# Reshaping a minibinder against a Nonlabens lipocalin-like protein

A phenylalanine sits in a loop beside a stretch of β-sheet, offering an aromatic ring for a binder to lean on. It belongs to our target, a lipocalin-like domain-containing protein from Nonlabens, and facing it is a helical minibinder of 91 residues.

Target sequence: MEVLSGIWKGYYEYGLGYDLPYFGERVKIEYHLDFKNFNLTGTTYEEPSEFSVDSKGSIDGFIEDTLVSFTKKYPIYPTVNENGSIELKPGELIVNHTGYYDRERQSIYGLWTINNPDTVNEEYEMQQSEGIWLVSKE

Starting binder: MDEVFESFFKELDSIEKKVRSGDIDRKEILKEFYKAVKDLMFEFPDGELALEIAELVVDGMRDFLKSGDPSYLLRAIEEVKEIIEEYEERR

The two are predicted to dock like this:
């Protein structure tokens, strides 16, 4: 039986819906996960960078066999200014994660998407904010 | 060849034709490339392969965005096809 609870390290990467300088940039992350009865919970930490979210997040979801599904929530709400810059306000940013668990490599990986109903901007509506993510257990 | 890889190659061929013809809308071609990778990742549950492909595609797209040189997309397509072909030979 594999132990899924613990510290998982990796990155997420900005993808569709982003232009330079964000597109293709990776943010190093550390997820402290607790896995019980298929339920996955945890807290998130990001290595500070010009592309990281300056806030801790929380994880809630599941892993069943090879399927992974969870939401990551930050207590912030991004808005896009007219000049394209991002301003963070109090709120809730919800990032959906779907993917797979690779037992041999002790990693989970997949795609993330922004599902924030309060996000207002014409730039995001046409491009969907999404990217890839991967974390491996140490 | 696995049916999921045949579908993926078909998507890559479509992208390659657009790049070679010079018919390139920067945002549109990136959407098509990302969609192809997403389709593969959801249809083919091999984490090692999916990760390797995703990294190569994103690196090529990033180089394309930074330089404006579409040959980075062609190189990424070629490398991804080679990786899949080697994977199929070992199965």
């Amino acid at each position: 039986m594999e132990v899924l609870s613990g510290i998982w390290k990796g990155y997420y990467e900005y993808g569709l819906g982003y232009d330079l300088p964000y597109f293709g940039e990776r943010v190093k992350i550390e997820y402290h996960l607790d896995f019980k009865n298929f339920n996955l919970t945890g807290t998130t930490y990001e290595e500070p960078s010009e592309f990281s979210v300056d806030s801790k997040g929380s994880i809630d979801g599941f892993i069943e066999d090879t399927l992974v599904s969870f939401t990551k929530k930050y207590p912030i709400y991004p808005t896009v200014n007219e000049n394209g810059s991002i301003e963070l306000k109090p709120g809730e940013l919800i990032v959906n994660h779907t993917g797979y668990y690779d037992r041999e490599r002790q990693s989970i990986y997949g795609l993330w998407t922004i599902n924030n109903p309060d996000t207002v901007n014409e730039e995001y509506e046409m491009q969907q904010s999404e990217g890839i993510w991967l974390v491996s257990k140490e | 060849m696995d049916e999921v890889f045949e579908s993926f190659f078909k998507e890559l061929d479509s992208i390659e034709k657009k790049v070679r013809s010079g018919d390139i809308d920067r945002k549109e071609i990136l959407k098509e490339f990302y969609k192809a990778v997403k389709d593969l990742m959801f249809e083919f549950p091999d984490g090692e392969l999916a990760l390797e492909i995703a990294e190569l595609v994103v690196d090529g797209m990033r180089d394309f965005l930074k330089s404006g040189d579409p040959s980075y997309l062609l190189r990424a397509i070629e490398e991804v096809k080679e990786i899949i072909e080697e994977y199929e030979e070992r199965r």

All structures and binding outcomes here are computed, not measured.

The binder's second and third helices lie across the site. On the target, that phenylalanine is F23, with L16 and L20 nearby, while the sheet presents Y109, L111 and I132. Charged target residues include E25, R26, R105 and E130. Each step mutates the parent, meaning the best binder so far. Mutated residues are always the binder's, and their contact partners are the target's.

## Step 1: P45->K, L51->W, R62->L

Loop residue P45 has no steady partner, while in helix 3, L51 rests on target Y109 and L134, and R62 on G24. The variant is predicted to bind worse, and no reliable complex emerges. Tryptophan may be too bulky against the sheet, though any of the three could be responsible.

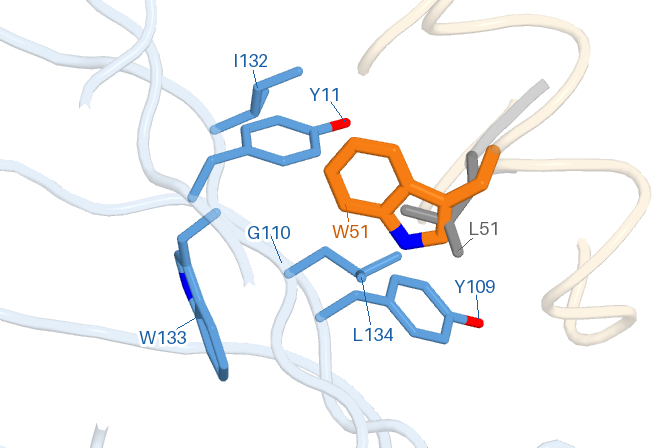
L51->W near target Y109 and L134, with the old side chain gray, the new one orange and target residues blue. Each close-up shows one of several predicted models, with close polar atoms joined by dashes; the text follows the consensus of the predictions, so the two can differ.

## Step 2: F42->Y, E48->D

F42, in helix 2, lies against target T98 and L111 and makes a backbone hydrogen bond to Y100. E48, in helix 3, forms a salt bridge with R105. Predicted affinity falls, and the binder's placement becomes uncertain. Burying a new hydroxyl could be costly, as could shortening the acid.

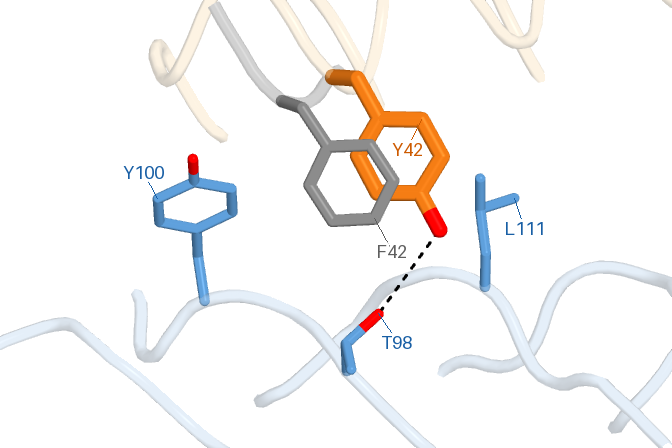
F42->Y beside target T98, Y100 and L111.

## Step 3: R62->Y, K66->P

These helix 3 residues touch target G24 and L20, respectively. The pair underperforms in silico, leaving no dependable structure. Proline lacks the amide hydrogen a helix needs, so it is a natural suspect, but the arginine is lost too.

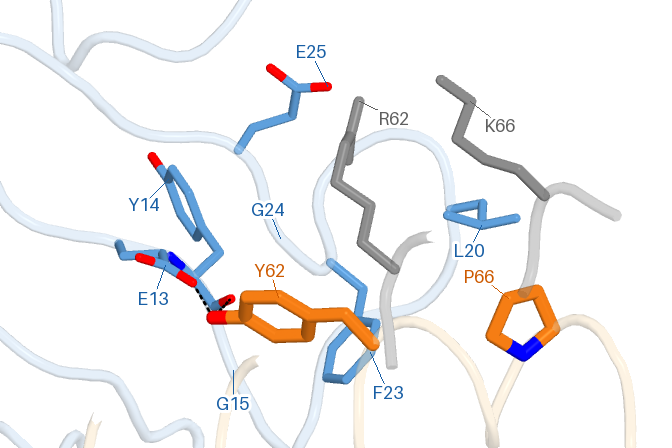
R62->Y and K66->P with target L20, F23, G24 and E25.

## Step 4: Y34->F, L51->Q

Y34, in helix 2, covers target G15 and L16, while L51 meets Y109 and L134. The change is computed to be unfavorable, with no clear binding mode. A polar amide may suit that greasy patch poorly, or the tyrosine hydroxyl may matter.

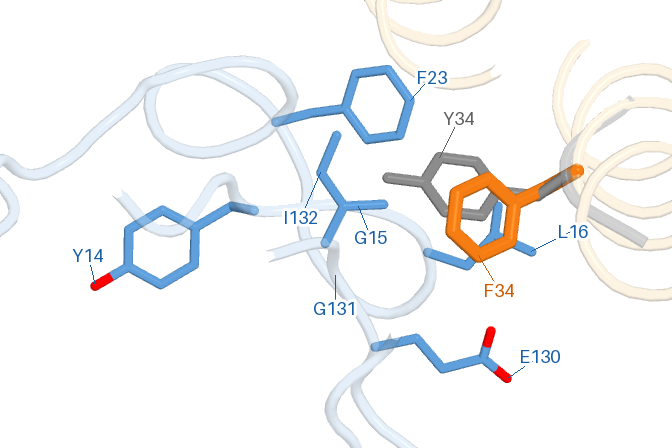
Y34->F near target G15, L16 and F23.

## Step 5: Y34->V, P45->D, E48->H

Y34 sits on target G15 and L16, P45 has no regular contact, and E48 pairs with R105. Predicted affinity is essentially unchanged, so the parent stays. V34 keeps L16, D45 finds no partner, and H48 leans on R105 while hydrogen bonding to target S107. Neither the ring nor that salt bridge seems indispensable in this combination.

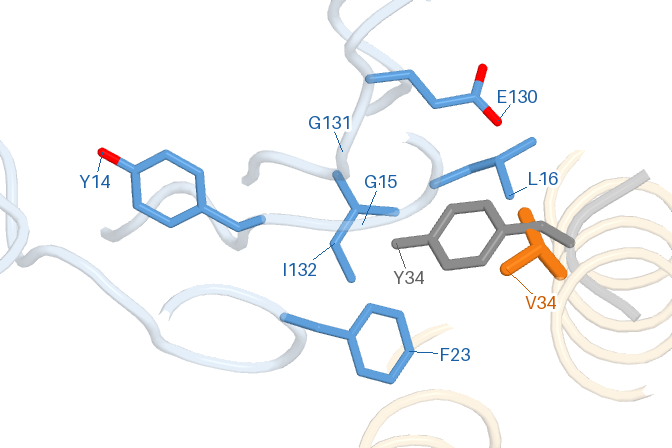
Y34->V beside target G15 and L16.

## Step 6: M41->I, V58->I

M41, in helix 2, touches target G110 and L111, and V58, in helix 3, touches E13. The variant performs about like the parent in silico and is not kept. I41 shifts to Y109 and I58 stays on E13, suggesting some room to exchange similar hydrophobic side chains.

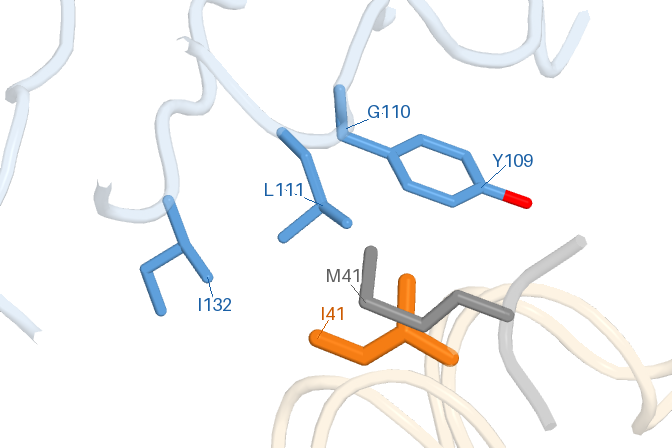
M41->I with target Y109, G110, L111 and I132.

## Step 7: A54->M, R90->Y

A54, in helix 3, only grazes target I132, and R90, in helix 4, makes no lasting contact. Predicted affinity rises sharply, and both mutations enter the new parent.

M54 now packs against I132, while Y90 still has no steady partner. Binder E55 trades its hydrogen bond to target Y11 for a salt bridge with R26, and binder D59 loses its own bridge to R26. The likeliest explanation is that methionine fills a hydrophobic gap alanine leaves open, although an effect of Y90 on the fold cannot be excluded.

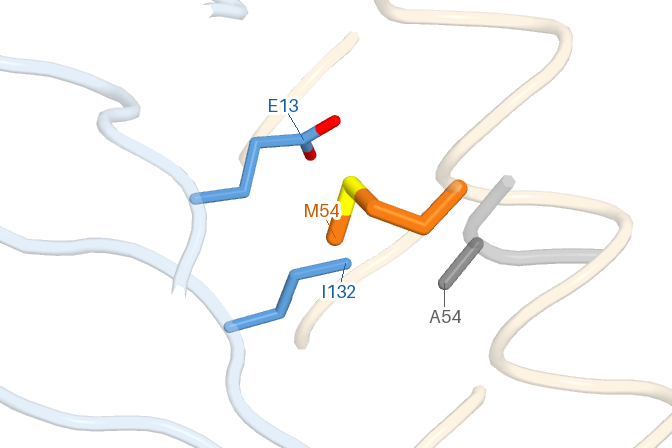
A54->M beside target E13 and I132.

## Step 8: Y34->F, E48->Q

In this parent, Y34 contacts target G15, L16 and F23, and E48 still bridges to R105. The variant is predicted to bind much worse. F34 keeps G15 and L16 but touches E130 in place of F23, Q48 meets R105 without the charge pairing, and binder E55 regains target Y11. Since step 5 tolerates losing both hydroxyl and bridge, these contacts do not readily explain so large a drop.

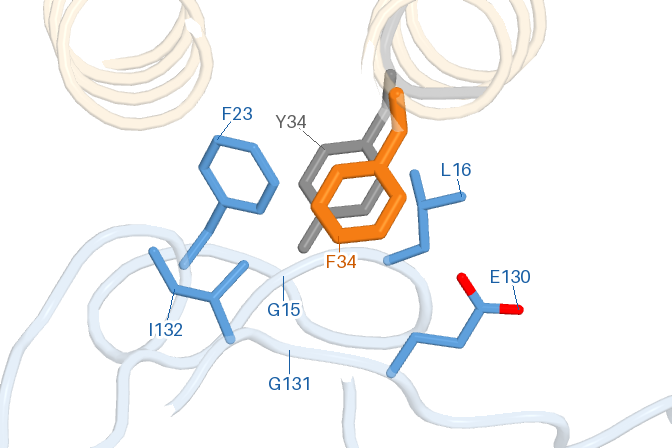
Y34->F among target G15, L16, F23 and E130.

## Step 9: L30->F, M54->Q, V58->I

L30, in helix 2, has no consistent partner, M54 sits on target I132, and V58 now lies against F23 and G24. This combination underperforms badly in silico and cannot be placed with confidence. With V58->I tolerated earlier, suspicion falls on the polar glutamine facing I132 or the rigid ring at position 30.

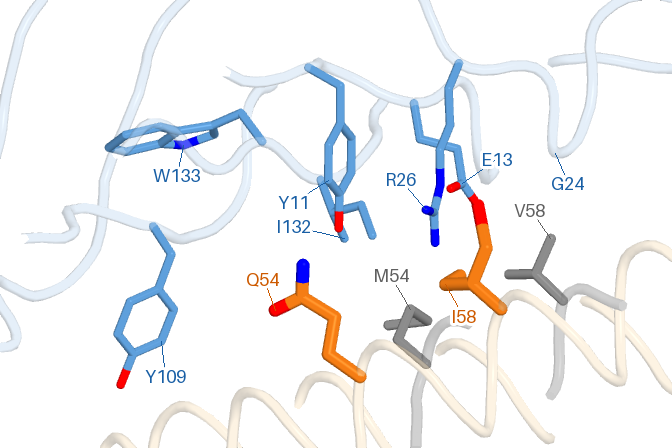
V58->I and M54->Q near target E13, G24 and I132.

## Step 10: M41->I, E48->D, R62->K

M41 touches target L111, and E48 pairs with R105. R62 now lies along F23 and G24, hydrogen bonds to the F23 backbone and forms a salt bridge with E25. Predicted binding holds level, and the parent is retained. I41 again moves to Y109, while D48 and K62 preserve both salt bridges. Lysine stays on F23 without the backbone bond, so a long, positive side chain may be enough.

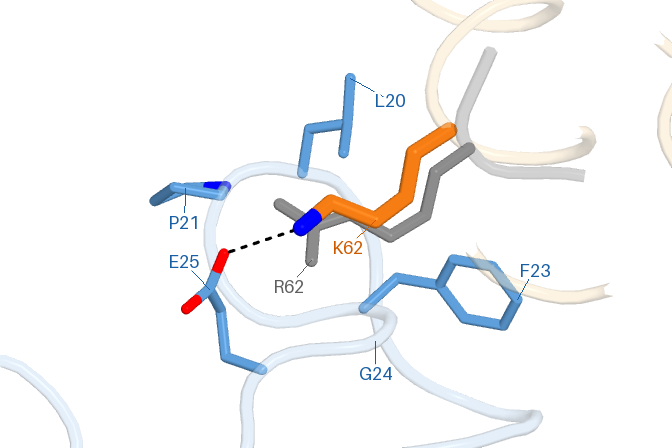
R62->K beside target F23, G24 and E25.

## Step 11: Y34->N, R62->F

Both original residues touch target F23, with Y34 also covering G15 and L16, and R62 reaching G24 and E25. The pair is computed to be strongly unfavorable, and the docking is unresolved. Asparagine offers little nonpolar surface and phenylalanine cannot pair with E25, so both helices plausibly lose some grip.

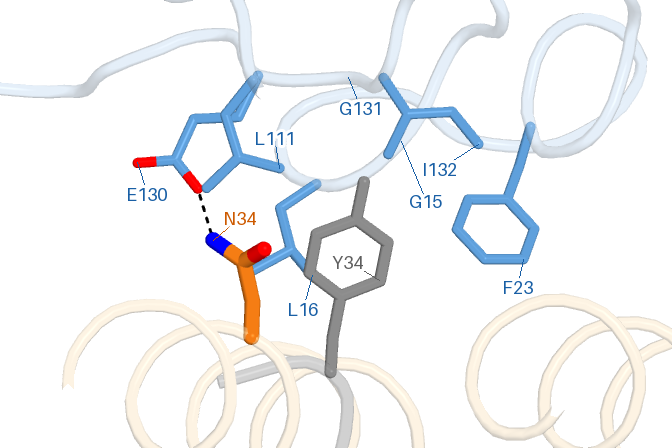
Y34->N near target G15, L16 and F23.

## Step 12: P45->I, R62->Y

P45 now rests on target Y100 and makes a backbone hydrogen bond to Y109, while R62 engages F23, G24 and E25. Predicted affinity falls steeply, without a trustworthy model of the complex. Losing the positive charge may again be costly, and removing proline could also loosen the binder's loop.

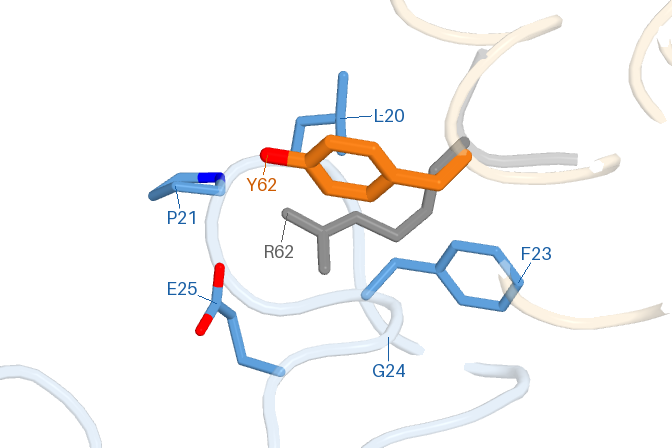
R62->Y, laid onto the parent's pose, near target F23, G24 and E25.

## Step 13: E48->R, R62->H

E48 and R62 form salt bridges with target R105 and E25, respectively. The variant is predicted to bind worse. R48 still touches R105, bringing like charges together, and H62 only brushes F23, G24 and E25. A new bridge from binder K27 to target D19 apparently cannot compensate.

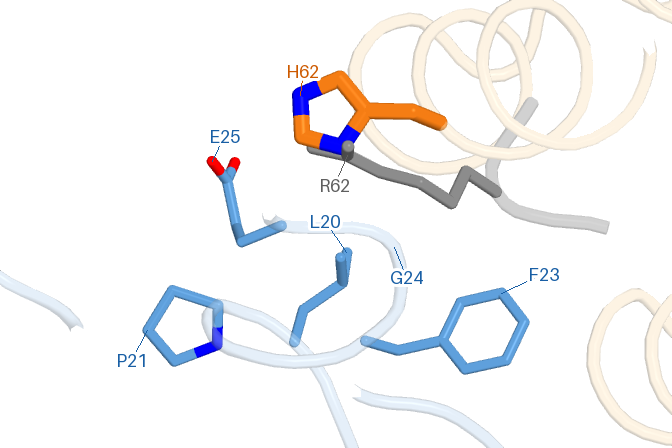
R62->H with target F23, G24 and E25.

## Step 14: F42->M, G47->V, K66->E

F42 lies on target Y100 and L111, G47 in helix 3 makes a backbone hydrogen bond to Y109, and K66 scarcely reaches L20. The variant outperforms the parent in silico, and all three mutations carry forward.

M42 keeps both partners and adds G110, V47 packs against Y109 in place of the hydrogen bond, and E66 settles on L20. Binder L51 loses a contact with target I132. Closer packing from a flexible methionine and an added valine side chain could explain the gain, but no mutation is tested alone.

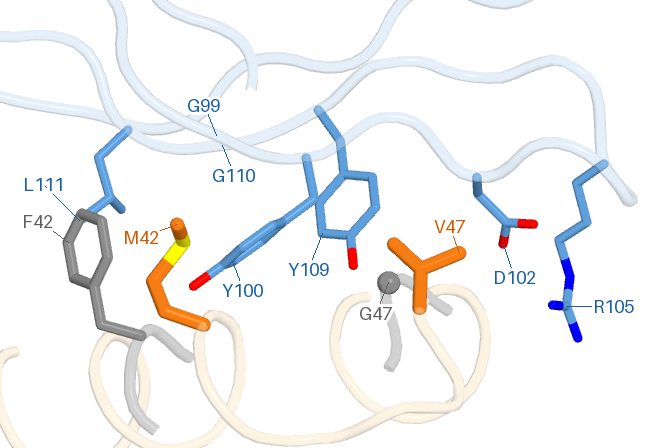
F42->M and G47->V near target Y100, Y109, G110 and L111.

## Step 15: L51->W, M61->I

L51 touches target L134, and M61, farther along helix 3, touches F23. Binding is predicted to be far worse, with no convincing arrangement of the chains. As in step 1, tryptophan may crowd the sheet, and a β-branched isoleucine may also fit poorly against F23.

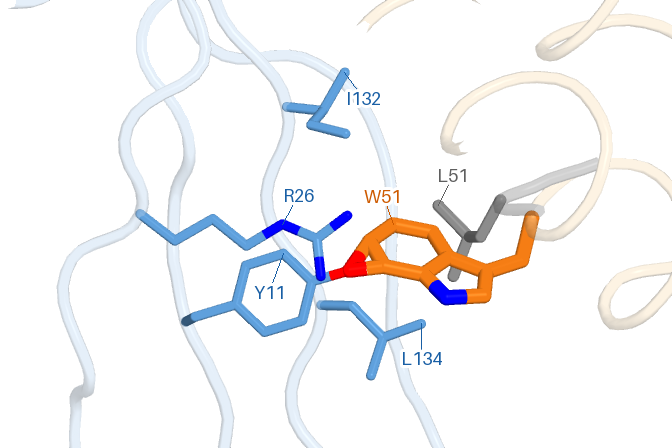
L51->W among target Y11, R26, I132 and L134.

## Step 16: R62->L, E66->D

R62 contacts target L20 and F23, retaining its backbone bond to F23 and its bridge to E25, while E66 rests on L20. The change is computed to be highly unfavorable, and the bound geometry is uncertain. Leucine can make neither polar interaction, and aspartate may be too short to reach L20.

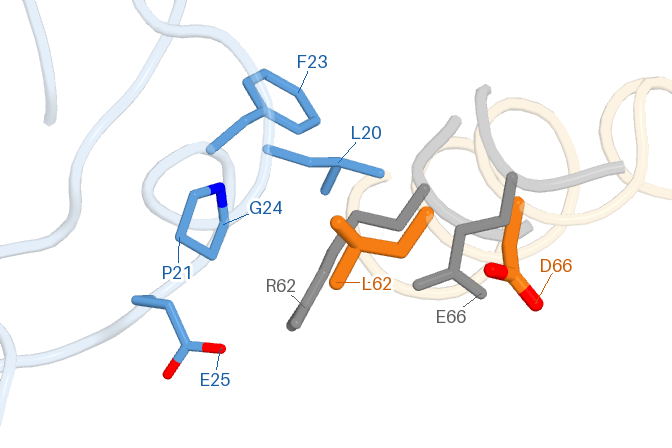
R62->L and E66->D beside target L20, F23 and E25.

## Step 17: L30->M, M61->L

L30 just skims target L16, and M61 lies against F23. Predicted affinity rises, and both mutations are kept. M30 reaches L16 and F23, while L61 maintains the contact with F23. Fuller burial of that ring between the two helices is a reasonable explanation, though the contributions cannot be separated.

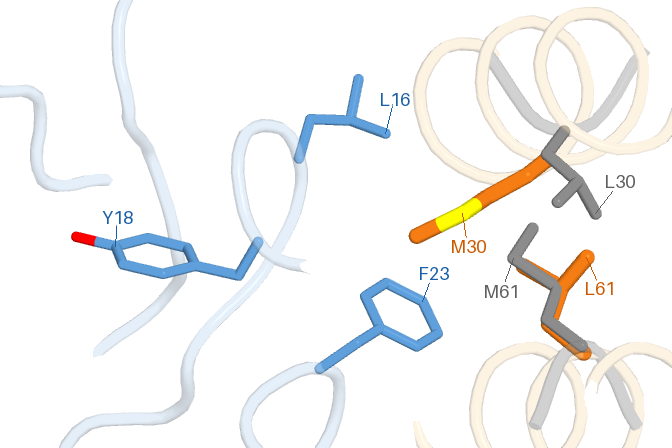
L30->M and M61->L with target L16, Y18 and F23.

## The resulting design

The best design comes from step 17 and is predicted to bind far better than the start, with a confidently modelled interface. It carries L30->M, F42->M, G47->V, A54->M, M61->L, K66->E and R90->Y.

Final binder: MDEVFESFFKELDSIEKKVRSGDIDRKEIMKEFYKAVKDLMMEFPDVELALEIMELVVDGLRDFLESGDPSYLLRAIEEVKEIIEEYEEYR

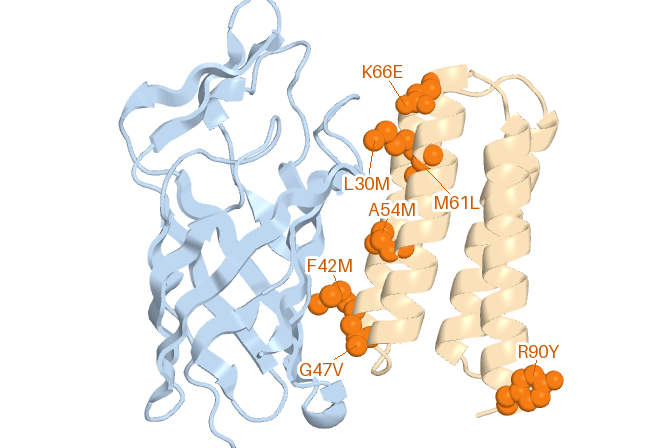
The final complex, with the target pale blue, the binder pale orange and side chains that differ from the start as orange spheres.

## What this target wants

The predictions favor broad hydrophobic coverage, much of it from methionine and aliphatic side chains. Binder M30, Y34, V58 and L61 gather around target F23, while binder L65 and E66 cover target L20. Over the sheet, binder M54 meets target I132, and binder M41, M42 and V47 together cover target Y100 and Y109 through L111. Every predicted gain includes a side chain that turns a glancing contact into real packing.

At the edges, the predictions favor a long, positive residue at binder position 62, arginine or lysine, against target F23 and E25. Target R105 pairs with binder D46 and E48, although aspartate or histidine at 48 is tolerated in some combinations.

Disfavored variants include those with tryptophan at binder position 51, glutamine at 48, 51 or 54, phenylalanine or asparagine at 34, arginine at 48, proline at 66, or a neutral residue at 62. Each of these comes with other mutations, so they are cautions drawn from combinations, and their individual costs remain uncertain.